Engineer: The target is a LUD domain-containing protein from Peptoniphilus, possibly just one domain of it. Its sequence is MKNGFISEIFETGAEARDYFMNFIKPGRTVAVAGSVTLEELDIYNSLKEKGADVSMHWLDRDYQSSMMKSHMADFFVTSANAVTEDGQILMVDYYGNRISAVTFGKKKVFFFVGRNKVVTDVNSGFNRSLIIAQPQNFKRMELESLKKNMRLDFDRQEDTNIMELTLKHGPKFQDTYVFLINEDLGY

The starting design is a 64-residue minibinder: HSPEEERRARKARALLEELRRELAALEASDDGSDGEAHRREVGDMRHLVGFVRFIYLQELARLQ

Modelled complex:
């Protein structure tokens, strides 16, 4: 079965990051998702060093302006919540920014996926997100809010997985890359 | 066939062979101390093998 993804395999995250940077020319507009996988790979800083015009909606007090810049960017870089053995990409979202970016409007979308994200099927993948990933992500966001003396946008875990996406095929007119990394990344 | 498609097929085959060897070794190792953790690790490795096999078969189909 063809899924329209361009799948690349790497032994390490550093190899995947270095390969990804070959797509980046100075001035390229790139939106970066909030993701522990991408933080562990230092994607944001690597893009800035390459001269990309990088946006990350997460950090700006004027988040709506930052979200619009991310919406208009040419490339989007993200992780997946899971991938199934038969090649489906699973995502959960709260703000809708990741689901919208991977489905429409980008020239290229890049998924960085650690080996720990592979699941047997769709139900297993969304259960993994609910049971394993969401509690850890909520705890991380809670700690960051305390450091910044800011209130969370959402109540406890139930509000953070309000959108689910199963992507069975890369969208037409979009290059969709899946980088499988033979390391555990994120959660 | 393009060189990129052949390269991806070779990498997928190589990783698939590596993971199958790792899985076989994992299935053969049993220290008896934590059967649930071991079964989970075996299961996770099997899922990974399955996905890499899927990638390999996709690349083979492109090389026709």
């Amino acid at each position: 079965m063809k899924n329209g993804f361009i799948s690349e395999i790497f032994e390490t995250g550093a190899e995947a990051r270095d390969y990804f940077m070959n797509f980046i020319k100075p001035g390229r507009t790139v939106a970066v998702a909030g993701s522990v996988t991408l933080e562990e790979l230092d994607i944001y800083n690597s893009l800035k060093e390459k001269g990309a015009d990088v946006s990350m909606h997460w950090l700006d007090r004027d988040y709506q302006s930052s979200m619009m810049k991310s919406h208009m960017a040419d490339f989007f870089v993200t992780s997946a919540n899971a991938v199934t053995e038969d090649g489906q990409i699973l995502m959960v979202d709260y703000y809708g920014n990741r689901i919208s970016a991977v489905t429409f409007g980008k020239k290229k979308v890049f998924f960085f996926v650690g080996r720990n994200k592979v699941v047997t099927d769709v139900n297993s993948g969304f259960n993994r997100s609910l049971i394993i990933a969401q509690p850890q992500n909520f705890k991380r966001m809670e700690l960051e809010s305390l450091k910044k003396n800011m209130r969370l946008d959402f109540d406890r875990q139930e509000d953070t997985n309000i959108m689910e996406l199963t992507l069975k095929h890369g969208p037409k007119f979009q290059d969709t890359y899946v980088f499988l990394i033979n390391e555990d990344l994120g959660y | 066939h393009s060189p990129e498609e052949e390269r991806r097929a070779r990498k997928a085959r190589a990783l698939l062979e590596e993971l199958r060897r790792e899985l076989a070794a994992l299935e053969a190792s049993d220290d008896g101390s934590d059967g649930e953790a071991h079964r989970r690790e075996v299961g996770d490795m099997r899922h990974l093998v399955g996905f890499v096999r899927f990638i390999y078969l996709q690349e083979l189909a492109r090389l026709q």

What site does it cover?

Analyst: The binder's first helix lies along the target strand around Glu8 and Ile9. Its second helix covers the target's N-terminal loop and a patch including Val83, Glu85, Val118 and Leu180. Every structure here, and every gain, loss or tie, is a computational estimate rather than a measurement.

Engineer: With the starting design as the template, what does Leu48→Asp + Phe51→Leu + Phe54→Tyr do to the binder?

Analyst: It is predicted to destabilize the complex severely, leaving no reliable pose. All three sit on helix 2, where Leu48 touches the target's Leu180, Phe51 covers its Val83 and Val118, and Phe54 meets its Gly87. Placing aspartate's charge against a hydrophobic surface is one plausible cost.

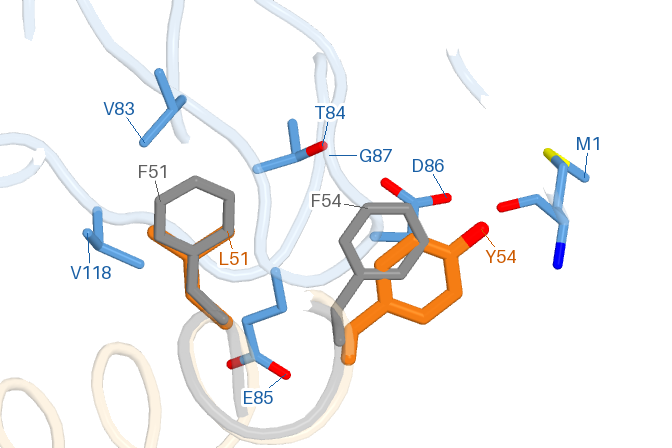
Phe51→Leu + Phe54→Tyr on the template's pose near the target's Val83, Gly87 and Val118, with old side chains gray, new ones orange and target residues blue. Only one of the repeated predictions is pictured each time, with dashes for its possible hydrogen bonds; the text follows the consensus of the predictions, so the two can differ.

Engineer: And Arg8→His + Met45→Ser + Arg62→Phe?

Analyst: This mutant underperforms badly in silico and has no dependable placement. Arg8 on helix 1 rests against the target's Glu8. On helix 2, Met45 only grazes the target, while Arg62 hydrogen-bonds to the backbone of its Phe5. Losing either arginine could matter.

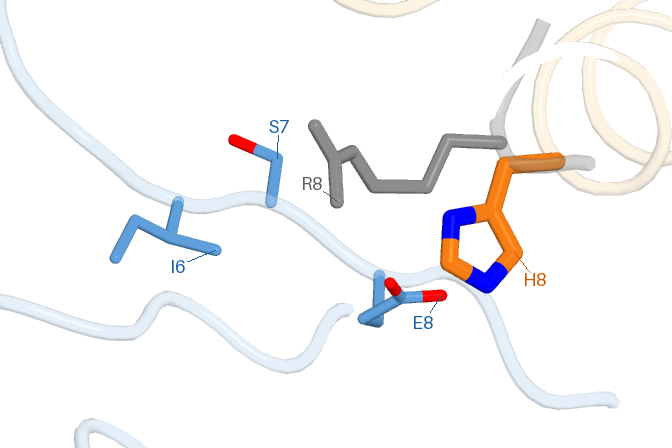
Arg8→His near the target's Ile6, Ser7 and Glu8.

Engineer: What about Leu15→Tyr + His47→Lys?

Analyst: The pair is predicted to stabilize the complex and becomes the template. On helix 1, Tyr15 keeps leucine's contact with the target's Ile9 and adds hydrogen bonds to its Glu11, both side chain and backbone. On helix 2, Lys47 still touches the target's Glu85 and Val119 but gives up histidine's hydrogen bond and other packing. That suggests tyrosine drives the gain, though neither change appears alone.

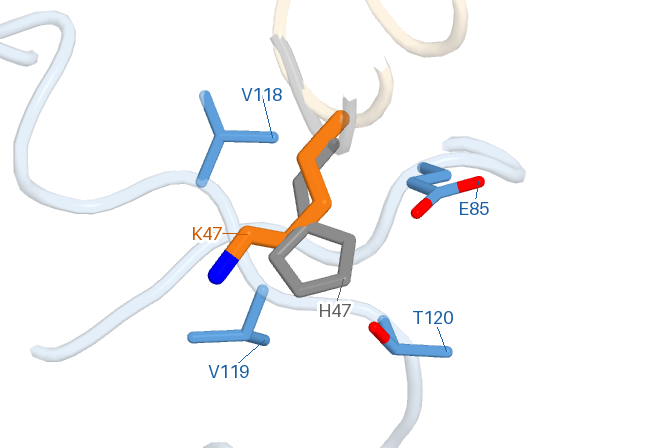
His47→Lys beside the target's Glu85, Val118, Val119 and Thr120.

Engineer: How does Phe51→Tyr + Glu59→Asp fare?

Analyst: It outperforms the template in silico, and both changes carry forward. Tyr51 covers the same target patch as phenylalanine. The shorter Asp59, further along helix 2, loses a hydrogen bond to the backbone of the target's Ser7, while the binder's Gln58 gains one to the target's Met1 backbone. These contacts don't clearly explain the gain.

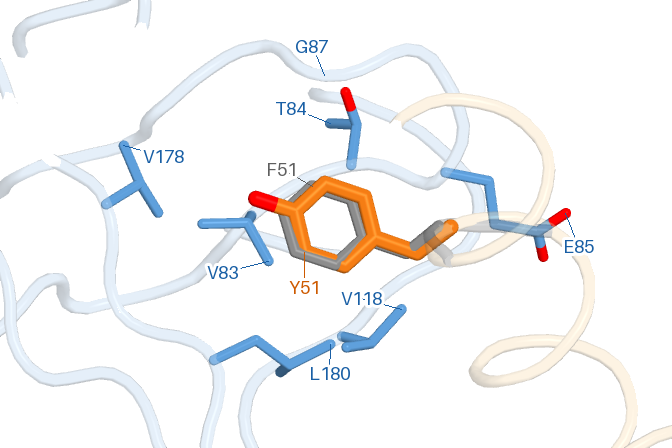
Phe51→Tyr among the target's Val83, Glu85, Val118 and Leu180.

Engineer: What happens with Phe54→Ser + Gln58→Leu?

Analyst: Strong destabilization is predicted, and the pose becomes uncertain. Serine has little bulk to replace Phe54 against the target's Asn3, Asp86 and Gly87. Leucine's side chain cannot make Gln58's hydrogen bonds to the backbone of the target's Met1 and Asn3.

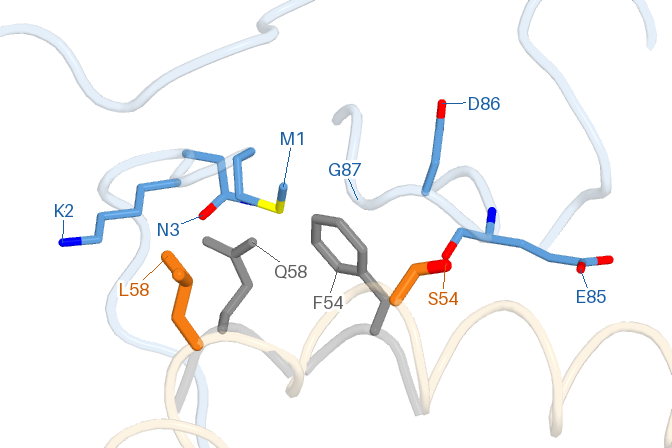
Phe54→Ser + Gln58→Leu on the template's pose, near the target's Met1, Asn3 and Asp86.

Engineer: Take Arg7→Lys + Gly50→Phe + Ile55→Ala.

Analyst: That falls far below the template in silico, and the pose shifts. On helix 1, Lys7 loses arginine's salt bridge to the target's Glu8. On helix 2, Ala55 scarcely reaches the target's Ser7 and Ile9, which isoleucine packs against. Phe50 adds contact with the target's Val83 and Val118, and salt bridges form elsewhere, apparently without compensating.

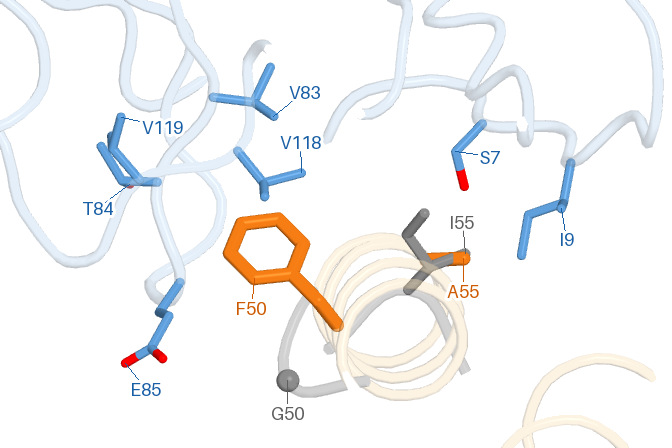
Gly50→Phe + Ile55→Ala with the target's Ser7, Ile9, Val83 and Val118.

Engineer: And Lys47→Ile + Val52→Ile + Phe54→Asn?

Analyst: These helix 2 changes are predicted to destabilize the complex greatly. Ile47 trades the target's Glu85 for its Val118, and Ile52 reaches its Leu180 as well as Ile9. Asn54 hydrogen-bonds to the target's Glu85 backbone but loses all of phenylalanine's packing, which may outweigh the additions.

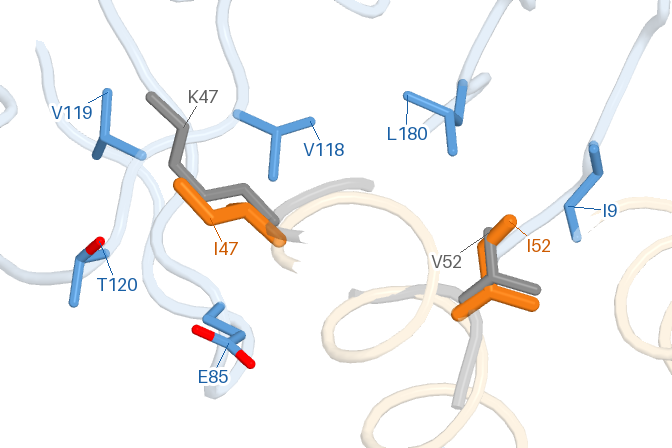
Lys47→Ile + Val52→Ile near the target's Ile9, Val118, Val119 and Leu180.

Engineer: What of Arg7→Phe + Tyr51→Phe?

Analyst: It underperforms by a wide margin in silico. Phe51 touches the same target residues as tyrosine, but Phe7 loses hold of the target's Glu8. The missing salt bridge is a likely cost, even though the binder's Arg8 forms one instead. The binder's Gln58 also loses its bond to the target's Met1.

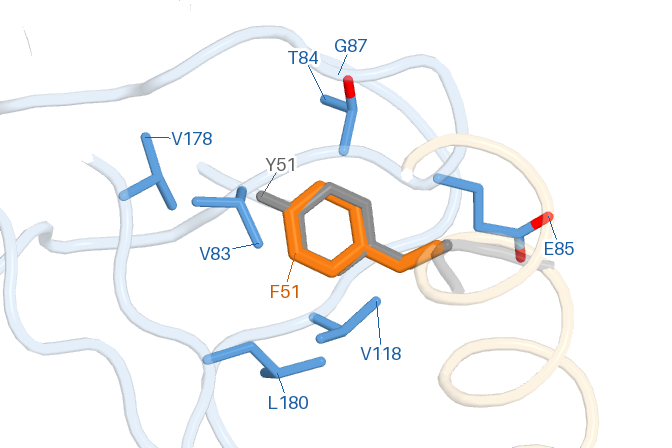
Tyr51→Phe among the target's Val83, Glu85, Val118 and Leu180.

Engineer: How about Tyr15→Glu + Gln58→Leu?

Analyst: The complex is predicted to be heavily destabilized, with no settled pose. Glu15 would replace a ring lying on the target's Ile9 with a negative charge near its Glu11. Leu58 again removes the amide that bonds to the target's N-terminal backbone.

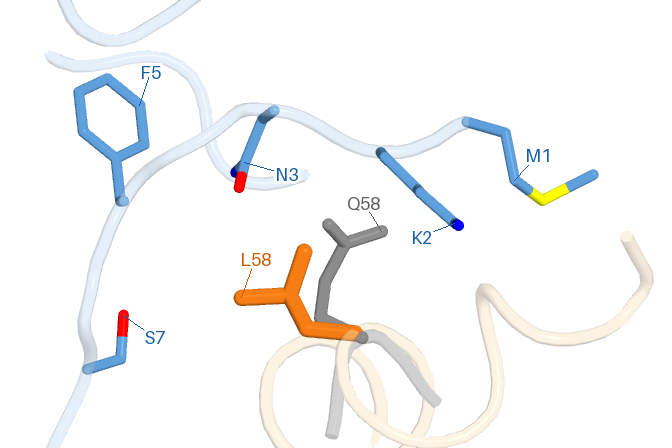
Gln58→Leu on the template's pose, beside the target's Met1, Lys2 and Asn3.

Engineer: And Met45→Lys + Tyr51→Leu?

Analyst: They make essentially no difference in silico, so the template stays. Position 45 loses only a glancing contact with the target's Arg115. Leu51 no longer reaches the target's Gly87 but keeps its Val83, Glu85, Val118 and Leu180, so this patch seems not to require a ring. That also points suspicion in the first mutant toward its other changes.

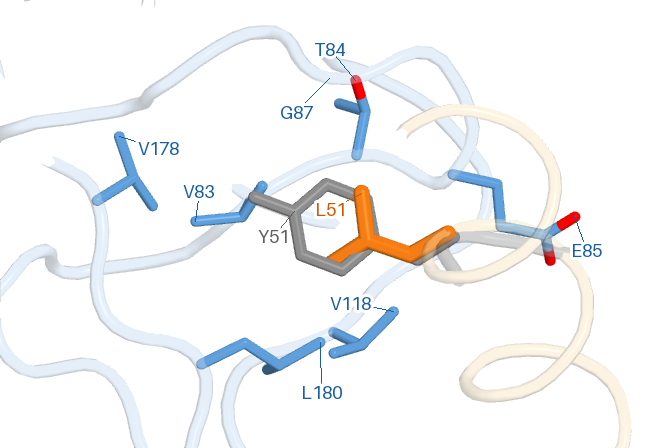
Tyr51→Leu among the target's Val83, Glu85, Val118 and Leu180.

Engineer: What does Arg7→Lys + Lys11→Tyr + Lys47→Glu do?

Analyst: It underperforms drastically in silico, without a trustworthy pose. Lys11 on helix 1 shares the target's Glu8 with Arg7 and hydrogen-bonds to the target's Ile9 backbone. Tyrosine cannot keep that salt bridge, and Glu47 would bring a like charge toward the target's Glu85.

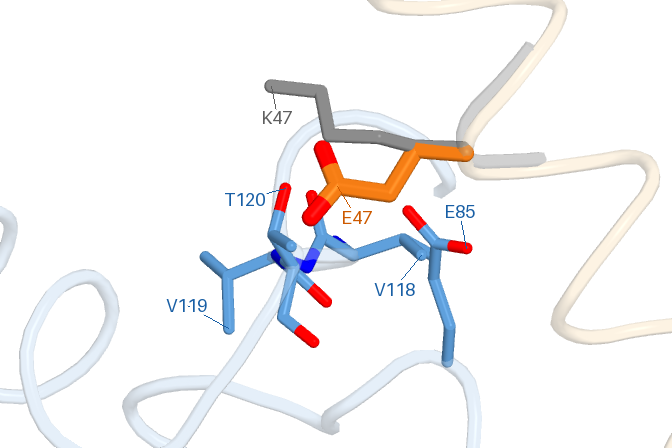
Lys47→Glu on the template's pose, near the target's Glu85 and Val119.

Engineer: Consider Arg8→His + Lys11→Arg + Ala61→Met.

Analyst: A large destabilization is predicted, and no clear pose emerges. Arg8's contacts with the target's Ile6 and Glu8 are at stake, as is the fit of Ala61, late in helix 2, against its Lys2. Arg11 keeps the charge but alters its shape. The cause is unresolved.

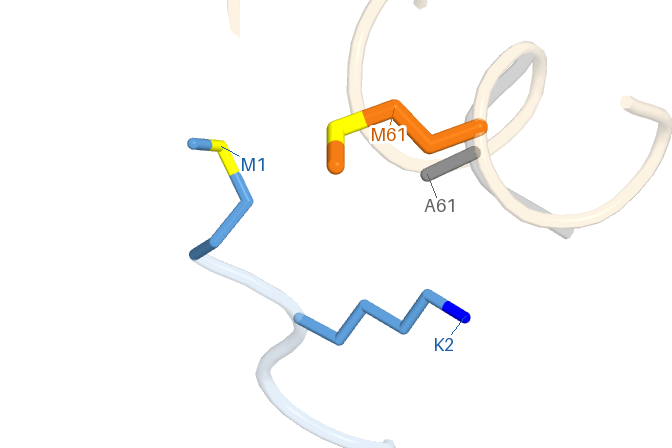
Ala61→Met on the template's pose, beside the target's Met1 and Lys2.

Engineer: And Lys11→Phe + Leu48→Glu + Tyr51→Trp?

Analyst: This one does far worse in silico and lacks a reliable placement. Phe11 cannot pair with the target's Glu8, Glu48 would put charge near its Leu180, and Trp51 may crowd the patch around its Val83.

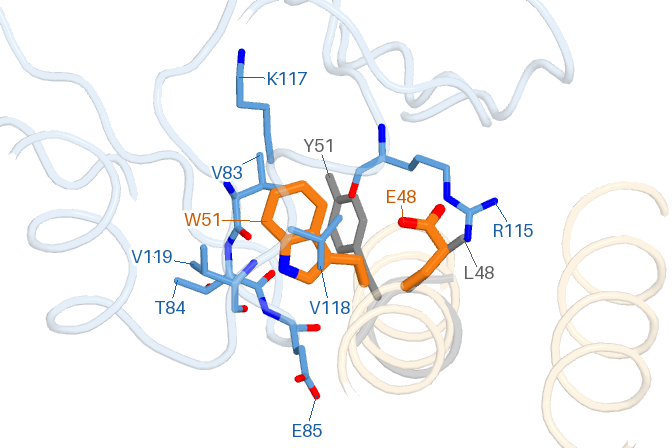
Leu48→Glu + Tyr51→Trp on the template's pose, near the target's Val83, Arg115 and Val118.

Engineer: What about Leu19→Val + Ala61→Ser?

Analyst: The pair is predicted to destabilize the complex, plainly but not drastically. Val19 on helix 1 loses a faint contact with the target's Asn182, and Ser61 only brushes its Lys2. Both new residues also favor helices less, which may contribute.

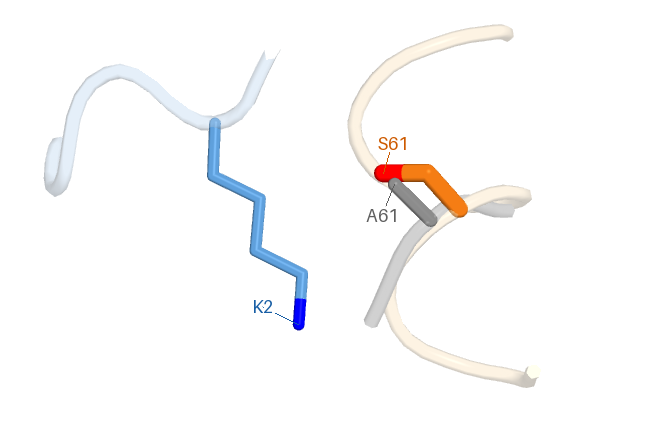
Ala61→Ser beside the target's Lys2.

Engineer: How does Lys11→Glu + Leu19→Ser fare?

Analyst: It underperforms severely in silico, leaving the pose undetermined. Reversing the binder's charge at position 11 would turn a salt bridge with the target's Glu8 into repulsion. Leu19 has little target contact to lose, though serine could weaken its helix.

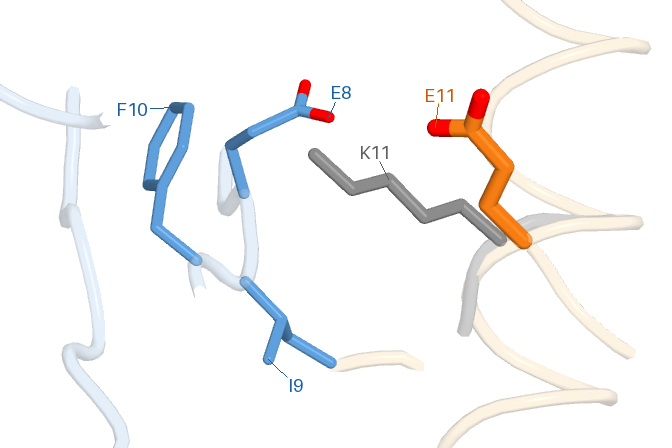
The binder's Lys11→Glu on the template's pose, near the target's Glu8, Ile9 and Phe10.

Engineer: And Ile55→Tyr + Arg62→Gly?

Analyst: Predicted stability drops sharply, and the binder finds no dependable position. Tyrosine may be too large for isoleucine's place against the target's Ser7 and Ile9. Glycine removes the side chain that bonds to the target's Phe5 backbone and could fray the helix end.

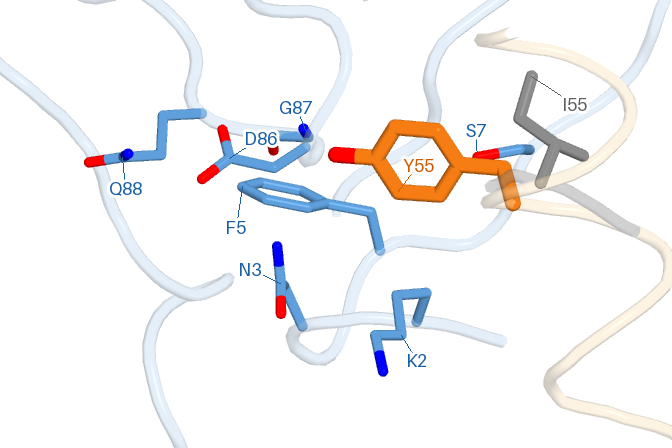
Ile55→Tyr on the template's pose, near the target's Asn3, Phe5 and Ser7.

Engineer: What does Glu18→Arg + Lys47→Thr + Phe54→Gln do?

Analyst: It is predicted to stabilize the complex and becomes the template. On helix 1, Arg18 forms a salt bridge with the target's Glu11, where glutamate has no steady contact. Thr47 leaves the target's Glu85 and nestles against its Val118, Val119 and Thr120. Gln54 keeps phenylalanine's packing with the target's Asp86 and Gly87, which the shorter asparagine loses, and hydrogen-bonds to its Asn3. Any of the three could contribute.

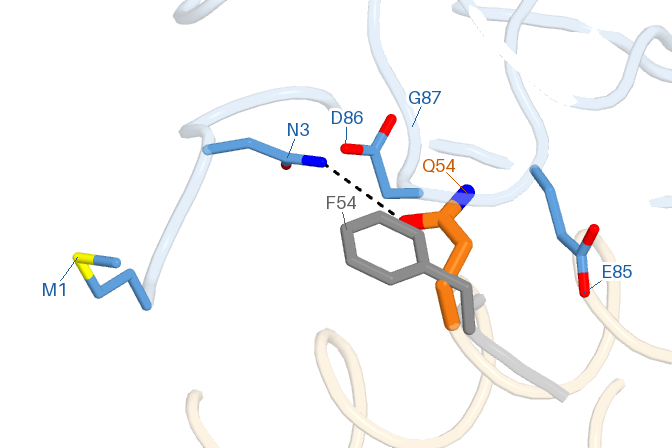
Phe54→Gln beside the target's Asn3, Asp86 and Gly87.

Engineer: Which design is best overall?

Analyst: That last mutant, which far outperforms the starting design in silico and has a confidently predicted interface. It carries Leu15→Tyr + Glu18→Arg + His47→Thr + Phe51→Tyr + Phe54→Gln + Glu59→Asp, and reads HSPEEERRARKARAYLERLRRELAALEASDDGSDGEAHRREVGDMRTLVGYVRQIYLQDLARLQ

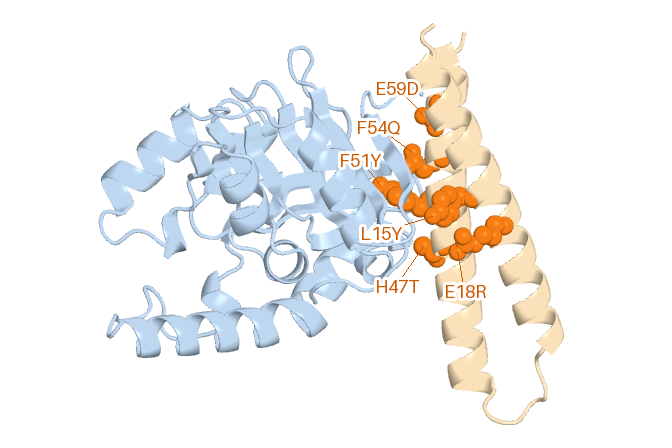
The final complex, with the target pale blue, the binder pale orange and side chains that differ from the start as orange spheres.

Engineer: So what does this target want from a binder?

Analyst: On helix 1, the predictions favor positive charge facing the target's acidic residues: Arg7 and Lys11 for its Glu8, and Arg18 for its Glu11. Tyr15 combines packing with hydrogen bonding along that same stretch.

On helix 2, they favor hydrophobic side chains at Leu48, Val52 and Ile55, with tyrosine or perhaps leucine at 51 over the target's Val83, Val118 and Leu180. Thr47 suits the neighboring target loop. Gln54, Gln58 and Arg62 supply hydrogen bonds to the target's N-terminal segment, with a small Ala61 alongside.

They disfavor acidic residues at binder positions 11, 15, 47 and 48, resizing Ile55, short polar residues at 54, and replacing Arg7, Arg8, Lys11, Gln58 or Arg62, even conservatively where that is tried. Because every mutant combines changes, each of these preferences remains an inference.